# Fitting a minibinder to a 2Fe-2S domain

A methionine flanked by two prolines marks this site, offering a run of nonpolar side chains in a loop. The target is a 2Fe-2S iron-sulfur cluster binding domain-containing protein from Gammaproteobacteria, and the binder is a helical protein of 65 residues.

Target sequence: MPSITYIKADNEEITLNVPSGMTLMHGATLNNIDGLLAECGGAMICATCHCYIDQQFVNKIKPASAGERDKLRIVNTPMPNSRLACQIPVTEAIEGIRVYLPASQVLNR

Starting binder: MTFKEALKRLVASGGTEETKEEAADAYAEMIKNNEDIEEEYEYFIEAFAKHPKLMHELILRIERR

This is the structural model for those sequences.
Amino acid sequence: MPSITYIKADNEEITLNVPSGMTLMHGATLNNIDGLLAECGGAMICATCHCYIDQQFVNKIKPASAGERDKLRIVNTPMPNSRLACQIPVTEAIEGIRVYLPASQVLNR
Amino acid sequence: MTFKEALKRLVASGGTEETKEEAADAYAEMIKNNEDIEEEYEYFIEAFAKHPKLMHELILRIERR
Repeated sequence: MPSITYIKADNEEITLNVPSGMTLMHGATLNNIDGLLAECGGAMICATCHCYIDQQFVNKIKPASAGERDKLRIVNTPMPNSRLACQIPVTEAIEGIRVYLPASQVLNR
Repeated sequence: MTFKEALKRLVASGGTEETKEEAADAYAEMIKNNEDIEEEYEYFIEAFAKHPKLMHELILRIERR
């Protein structure tokens, strides 16, 4: 099981082993990690699974789709490394990835 | 000051309250003016790779505004 580290807004770091085939969102919600609401269960409708990805892993995950990029425009503080956690599958290629979380998932506007 | 310049000051200072506020202000101006942001974002990504905790703190400060 790949090891995933979530970095919360209060600087708490939580490292979990998440089964391949789940997403970064599922790992967080199964372990009650604050900062990911996932109101739509990963359907990419609500944009409440916003996170910031460590750049060293960007070439090991699938790029954001046009739909994901559209949703990312409405997250609170979008950055070039913003992703939706529900759109990033857990694989062995991302072993040790660090996922930085915003303080809230309040939509922009 | 540009967002890139403010990020350089932030990194050099180790993340004082003043340099974090300067970078947050510069970010807001960059977004408002929609100026030449590609170079700024490239620098942000490089800075995030080297100083992830500091850049995460900056993001959180921007979020609080």

All structures and outcomes here come from computation, not from experiment.

The binder's helices 2 and 3 meet the target's Met79 loop, while helix 4 runs past the target's Tyr100 toward Asn76 and Ala103. Edits are always in the binder, and each variant is compared with the incumbent, the best design so far.

## Around target Pro80 and Tyr100

The first variant combines Y41F, I45M, K53A and H56G. Binder Tyr41 rests on target Pro80, Ile45 touches Gln55, Pro80 and Asn81, and Lys53 has no steady partner. Binder His56 lies against Tyr100 and hydrogen-bonds to the Leu101 backbone. Predicted affinity falls steeply, and no reliable binding mode emerges. Removing the histidine is a plausible cause, but the edits cannot be separated.

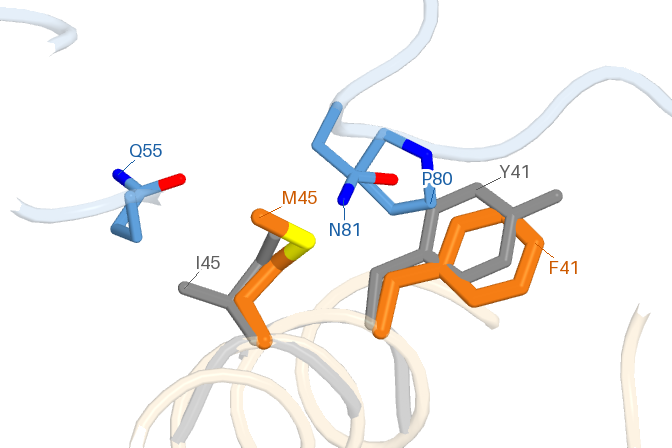
I45M and Y41F laid onto the incumbent's pose near target Gln55, Pro80 and Asn81, with old side chains gray, new ones orange and target residues blue. In every panel, a dashed line is a polar contact in that particular model; the description keeps to bonds found in a majority of the models.

K53N alone changes the binder's unengaged lysine. Predicted affinity holds steady. The asparagine only grazes target Arg98 and Tyr100, suggesting a peripheral position, and the starting design remains the incumbent.

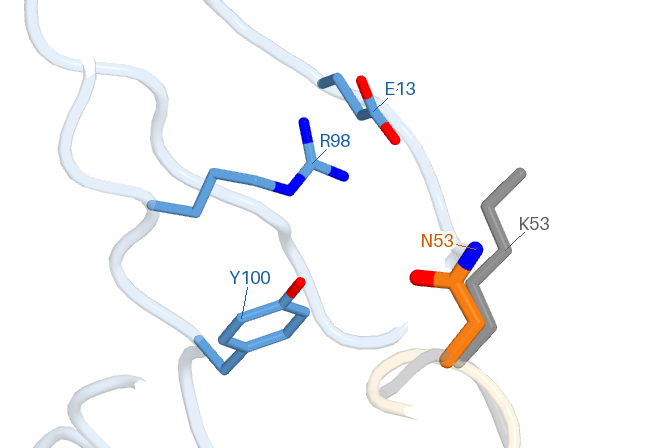
K53N beside target Glu13, Arg98 and Tyr100.

## Helix 4, from target Ala103 to Leu101

E63Y replaces a glutamate that touches target Asn76, Pro102 and Ala103 and hydrogen-bonds to the Ala103 backbone and to Ser104. Predicted affinity falls. Yet the tyrosine keeps much of that contact and bonds to the backbone from Ser104 to Val106. The contacts do not explain the loss, and the edit is dropped.

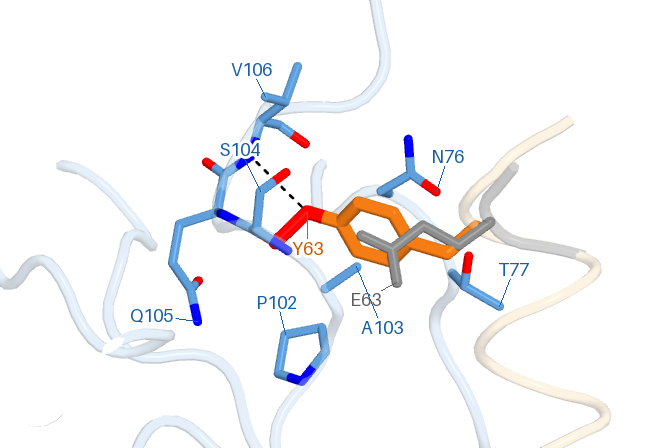
E63Y with target Asn76, Thr77 and Pro102 through Val106.

E63N puts a shorter, neutral amide in place of the same glutamate. There is little change in predicted affinity. The asparagine hydrogen-bonds to target Asn76, Thr77 and Ala103, and binder Arg64 reaches the Ala9 backbone. These gains may offset the lost bonds to Ser104, and Glu63 stays.

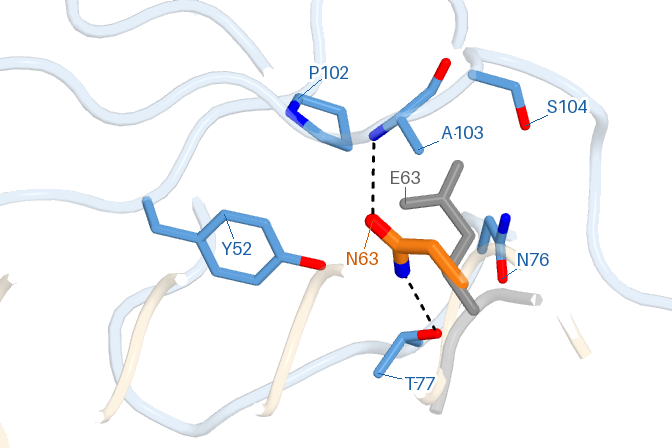
E63N among target Asn76, Thr77, Ala103 and Ser104.

I59V trims an isoleucine lying against target Tyr52, Thr77 and Met79. Predicted affinity stays level. Valine gives up Thr77 but holds the other two, which may be the contacts that matter. The incumbent keeps Ile59.

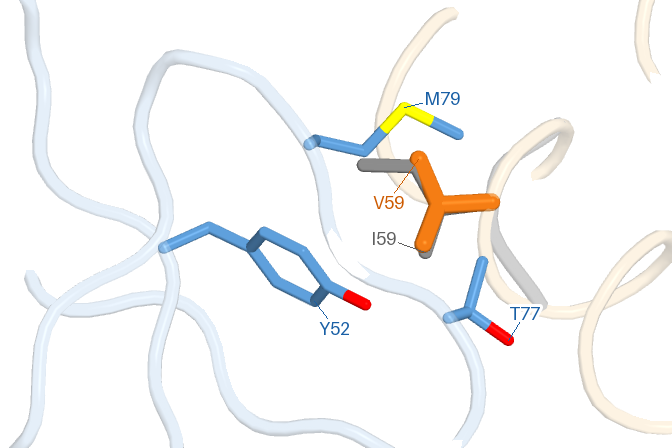
I59V facing target Tyr52, Thr77 and Met79.

H56D exchanges the histidine that meets target Tyr100 and the Leu101 backbone. Predicted affinity falls sharply, leaving no trustworthy model of the complex. Aspartate, like the earlier glycine, has no ring to lay against Tyr100 and no side-chain donor for a backbone carbonyl, which probably explains the loss. His56 stays.

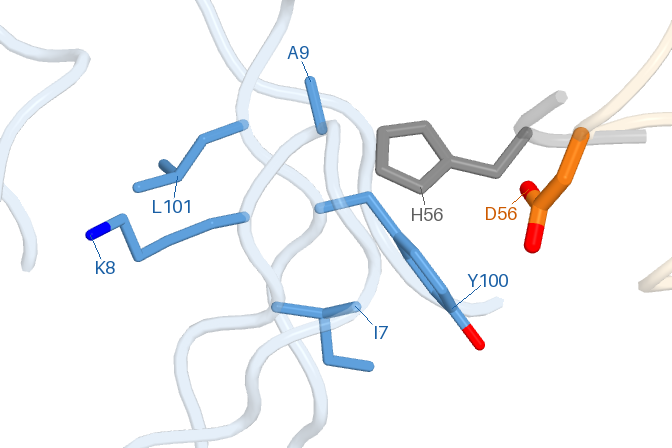
H56D near target Ile7, Tyr100 and Leu101.

E63S shortens the glutamate that spans target Asn76 and Pro102 through Ser104. Predicted affinity hardly moves. Serine only bonds to Thr77, while binder Arg64 again finds the Ala9 backbone. The glutamate is retained, though its many contacts seem to be worth little overall.

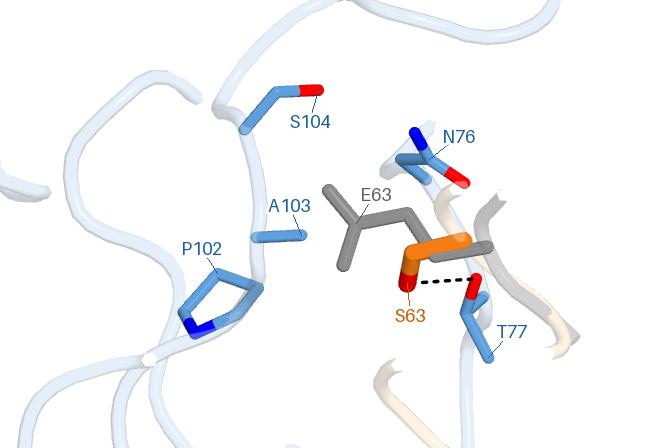
E63S with target Asn76, Thr77 and Pro102 through Ser104.

## The span from target Met79 to Ala103

F44M, F48K, I59L and L60M come together. Binder Phe44 covers target Met79 and Pro80, and Phe48 meets Tyr100. Ile59 touches Tyr52, Thr77 and Met79, and Leu60 sits against Ala9, Pro102 and Ala103. A large fall in predicted affinity follows, with no dependable placement of the binder. A charged lysine amid nonpolar contacts is suspect, though not tested alone, and all four edits are discarded.

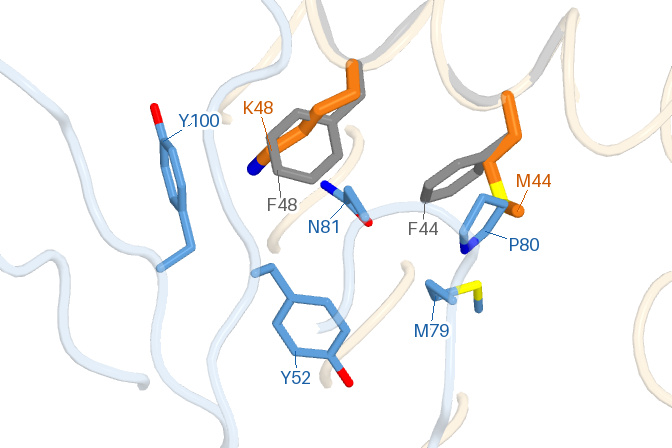
F48K and F44M laid onto the incumbent's pose near target Met79, Pro80 and Tyr100.

E63Q swaps acid for amide in the side chain facing target Asn76 and Pro102 through Ser104. Predicted affinity rises, and this variant becomes the incumbent. Glutamine hydrogen-bonds to target Tyr52, Thr77 and the backbones of Asn76 and Ala103. It can both donate and accept, and it apparently reaches Tyr52 where asparagine and serine fall short. Binder Arg64 also bonds to the Ala9 backbone, while Tyr27 loses its bond to the Pro78 backbone.

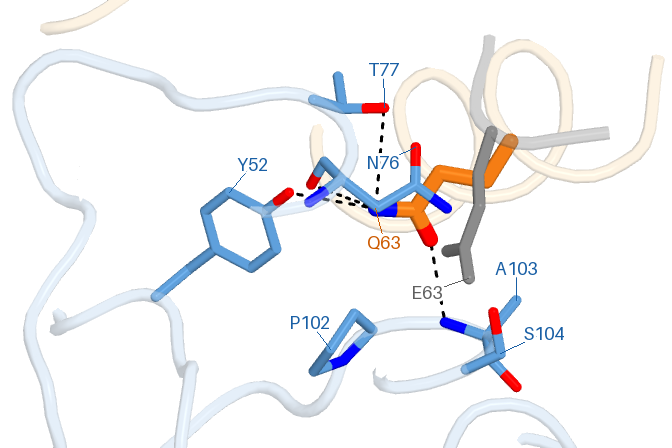
E63Q among target Tyr52, Asn76, Thr77 and Ala103.

Y27I, Y41D, I59V and R64L are applied to this incumbent. Binder Tyr27 now touches target Thr77 and Met79, Tyr41 touches Met79 and Pro80, Ile59 meets Tyr52 and Met79, and Arg64 bonds to Ala9. Predicted affinity falls, so none is kept. Ile27 holds only Met79, Asp41 disengages, and Leu64 trades the hydrogen bond for contact with Ala103. Val59 keeps its partners, adds Thr77 and was tolerated earlier, so the other edits are likelier causes.

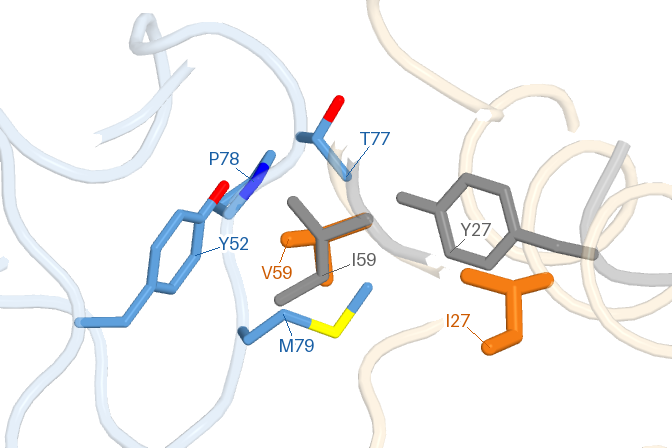
I59V and Y27I beside target Tyr52, Thr77, Pro78 and Met79.

F48L removes a ring that lies against target Tyr52 and Tyr100 in the incumbent. The result is a fall in predicted affinity. Leucine touches Gln55 and Asn81 instead, probably filling the space less well, so Phe48 stays.

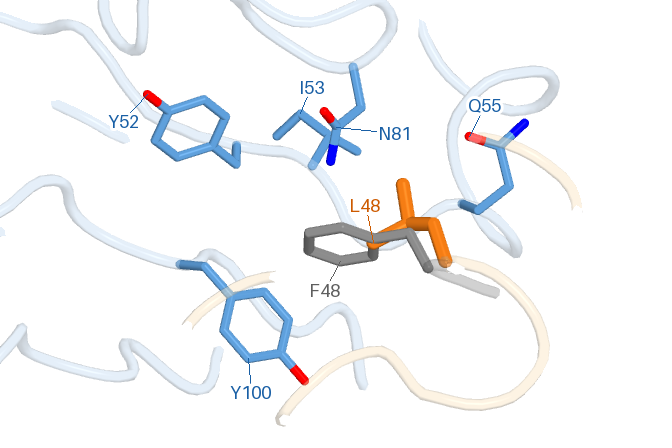
F48L among target Tyr52, Gln55, Asn81 and Tyr100.

The next variant carries F44Q, F48I, E57L and Q63K. Binder Phe44 touches target Met79, Phe48 meets both tyrosines, Glu57 brushes Asn11, and Gln63 bonds to Tyr52, Asn76, Thr77 and Ala103. Predicted affinity falls a long way, and the complex cannot be modelled with confidence. Losing two rings and the amide together could account for this, but the share of each is unknown. The incumbent stands.

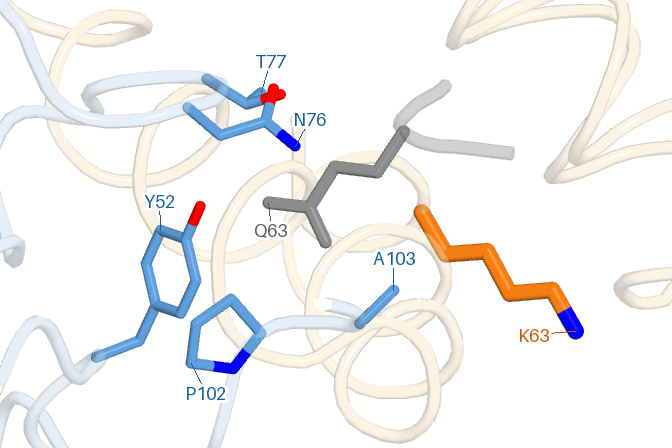
Q63K laid onto the incumbent's pose near target Tyr52, Asn76, Thr77 and Ala103.

## Helix 3 beside target Gln55

A49G removes a methyl group that touches target Gln55. Predicted affinity is essentially unchanged. Glycine makes only faint contact, so the methyl seems dispensable, and the incumbent stays.

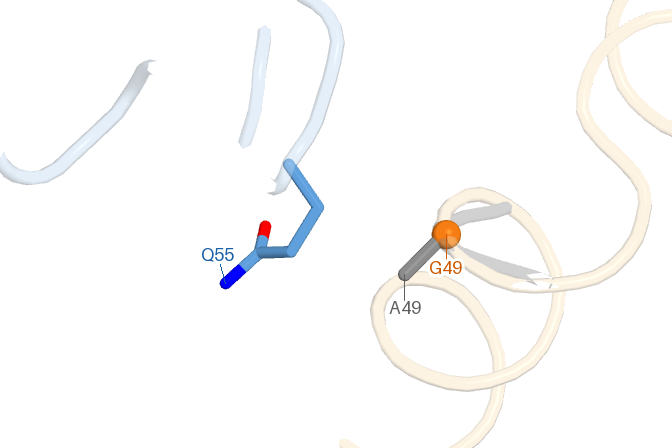
A49G next to target Gln55.

A49G then appears with E35R, F44L and R65Q. Binder Ala49 touches target Gln55 and Phe44 touches Met79, while Glu35 and Arg65 have no steady partners. Predicted affinity rises, and all four edits pass into the incumbent. Leu44 meets both Met79 and Pro80, as does binder Ile37, and Phe48 shifts from Tyr100 to Met79. A closer fit around the methionine is a reasonable explanation, since Arg35 and Gln65 remain unengaged and Gly49 was neutral alone. Still, no variant isolates F44L.

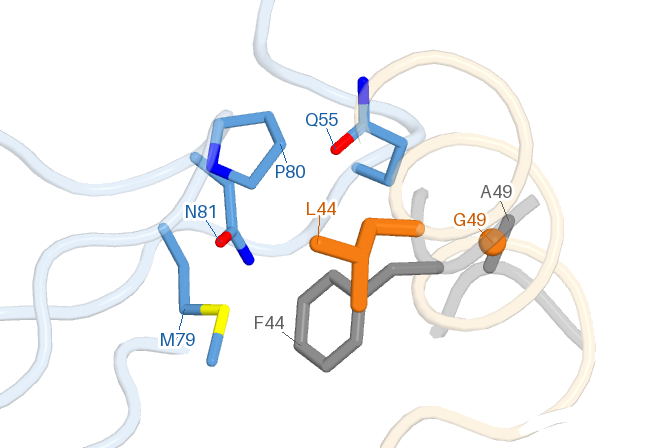
F44L and A49G beside target Gln55, Met79, Pro80 and Asn81.

## Between target Tyr100 and the Met79 loop

P52F enlarges a helix 4 proline that rests on target Tyr100. Predicted affinity falls heavily. Phenylalanine keeps Tyr100 and adds Asp54, but binder His56 loses its contact with Ile7 and its bond to Leu101. The bulky ring may dislodge the histidine, or the helix may need proline's rigidity. Pro52 is retained.

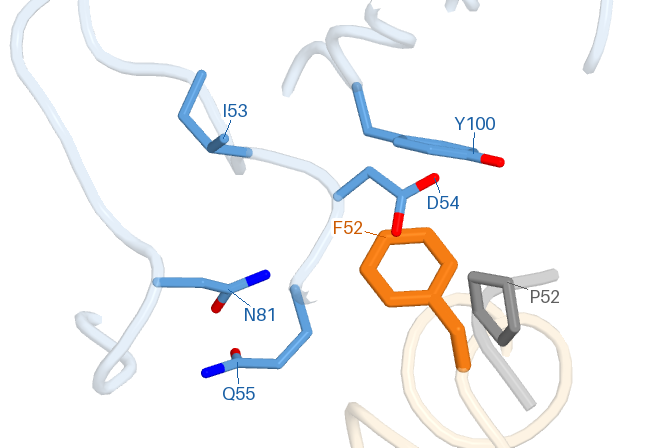
P52F near target Asp54, Gln55 and Tyr100.

L44M, F48W, I62M and Q63M are tried together. Binder Leu44 touches target Met79 and Pro80, Phe48 touches Met79 and Asn81, Ile62 meets Thr77, and Gln63 bonds to Tyr52, Asn76, Thr77 and Ala103. Predicted affinity falls far below the incumbent's, and the set is dropped. Met44 and Met62 keep their partners and Trp48 gains some, but Met63 makes none of the amide's hydrogen bonds. Binder Ile37 and Arg64 also lose their hold, so no single edit can be blamed.

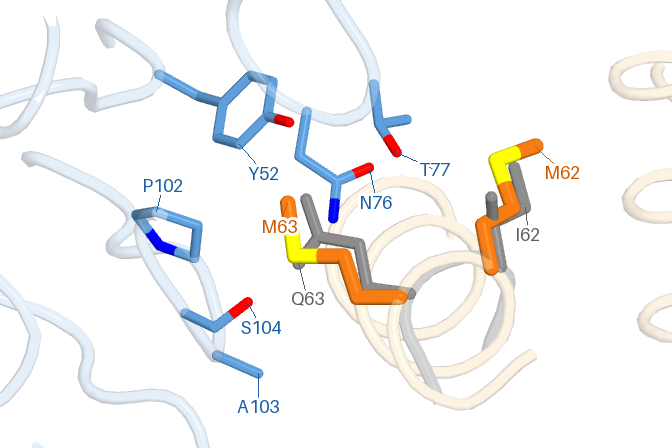
Q63M and I62M with target Tyr52, Asn76, Thr77 and Ala103.

F48L returns, now with the ring lying against target Met79 and Asn81. Again predicted affinity falls. Leucine touches Pro80 and Asn81 but leaves Met79, and binder Ile37 loses both Met79 and Pro80. The smaller side chain seems a poorer fit in either setting, and Phe48 stays.

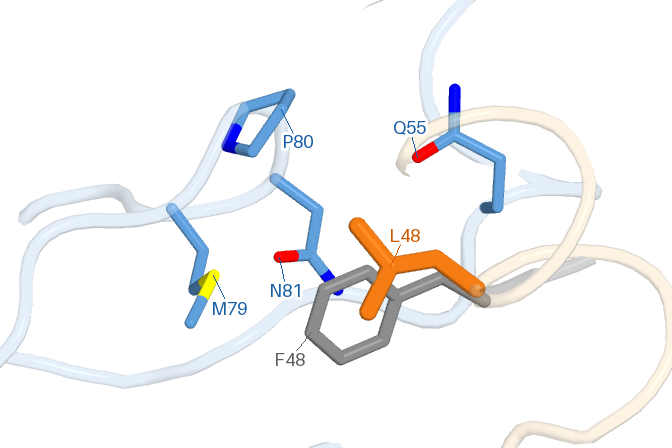
F48L beside target Met79, Pro80 and Asn81.

F48Y adds a hydroxyl to that same ring against target Met79 and Asn81. The fall in predicted affinity is large. Tyrosine keeps both partners, although binder Ile37 loses Pro80 and His56 loses Ile7. An unpaired hydroxyl may disturb the fit, but the contacts hardly explain so great a loss. The edit is not kept.

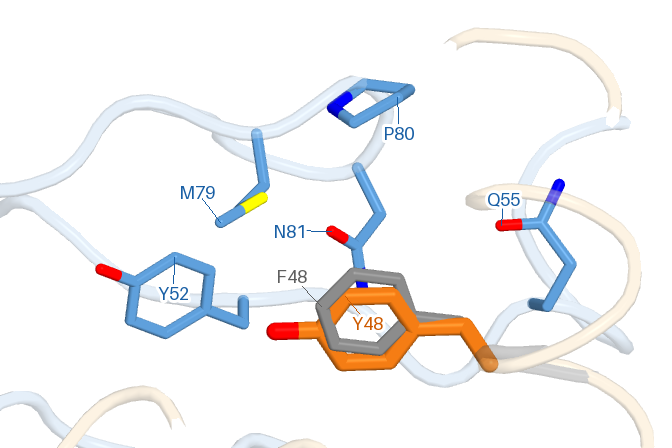
F48Y among target Tyr52, Met79, Pro80 and Asn81.

## What this target wants

The best design carries E35R, F44L, A49G, E63Q and R65Q. Its interface is modelled with confidence, and its predicted affinity is far above that of the starting binder.

Final binder: MTFKEALKRLVASGGTEETKEEAADAYAEMIKNNRDIEEEYEYLIEAFGKHPKLMHELILRIQRQ

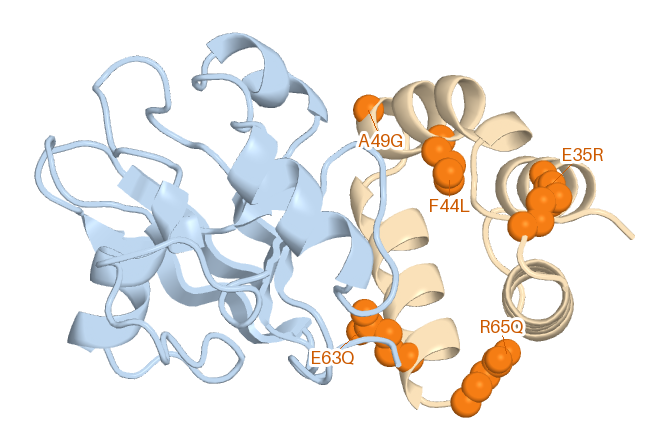
The final complex, with the target pale blue, the binder pale orange and side chains that differ from the start as orange spheres.

The predictions favor a nonpolar cover for target Met79 and Pro80, supplied by binder Ile37, Tyr41, Leu44, Ile45 and Phe48. Position 48 does best as phenylalanine, with leucine and tyrosine both lowering predicted affinity. Against target Tyr100, they favor compact Pro52 and a histidine at 56 that also bonds to the Leu101 backbone. Phenylalanine at 52 and aspartate at 56 are substitutions to avoid.

Farther along helix 4, binder Ile59, Leu60 and Ile62 provide aliphatic contacts, and Arg64 bonds to the target's Ala9 backbone. At 63 the predictions favor glutamine, a neutral amide long enough to link target Tyr52, Asn76, Thr77 and Ala103, and disfavor tyrosine. Binder positions 49, 53 and 59 each tolerate a smaller residue, while extra bulk and extra contacts do not by themselves raise predicted affinity.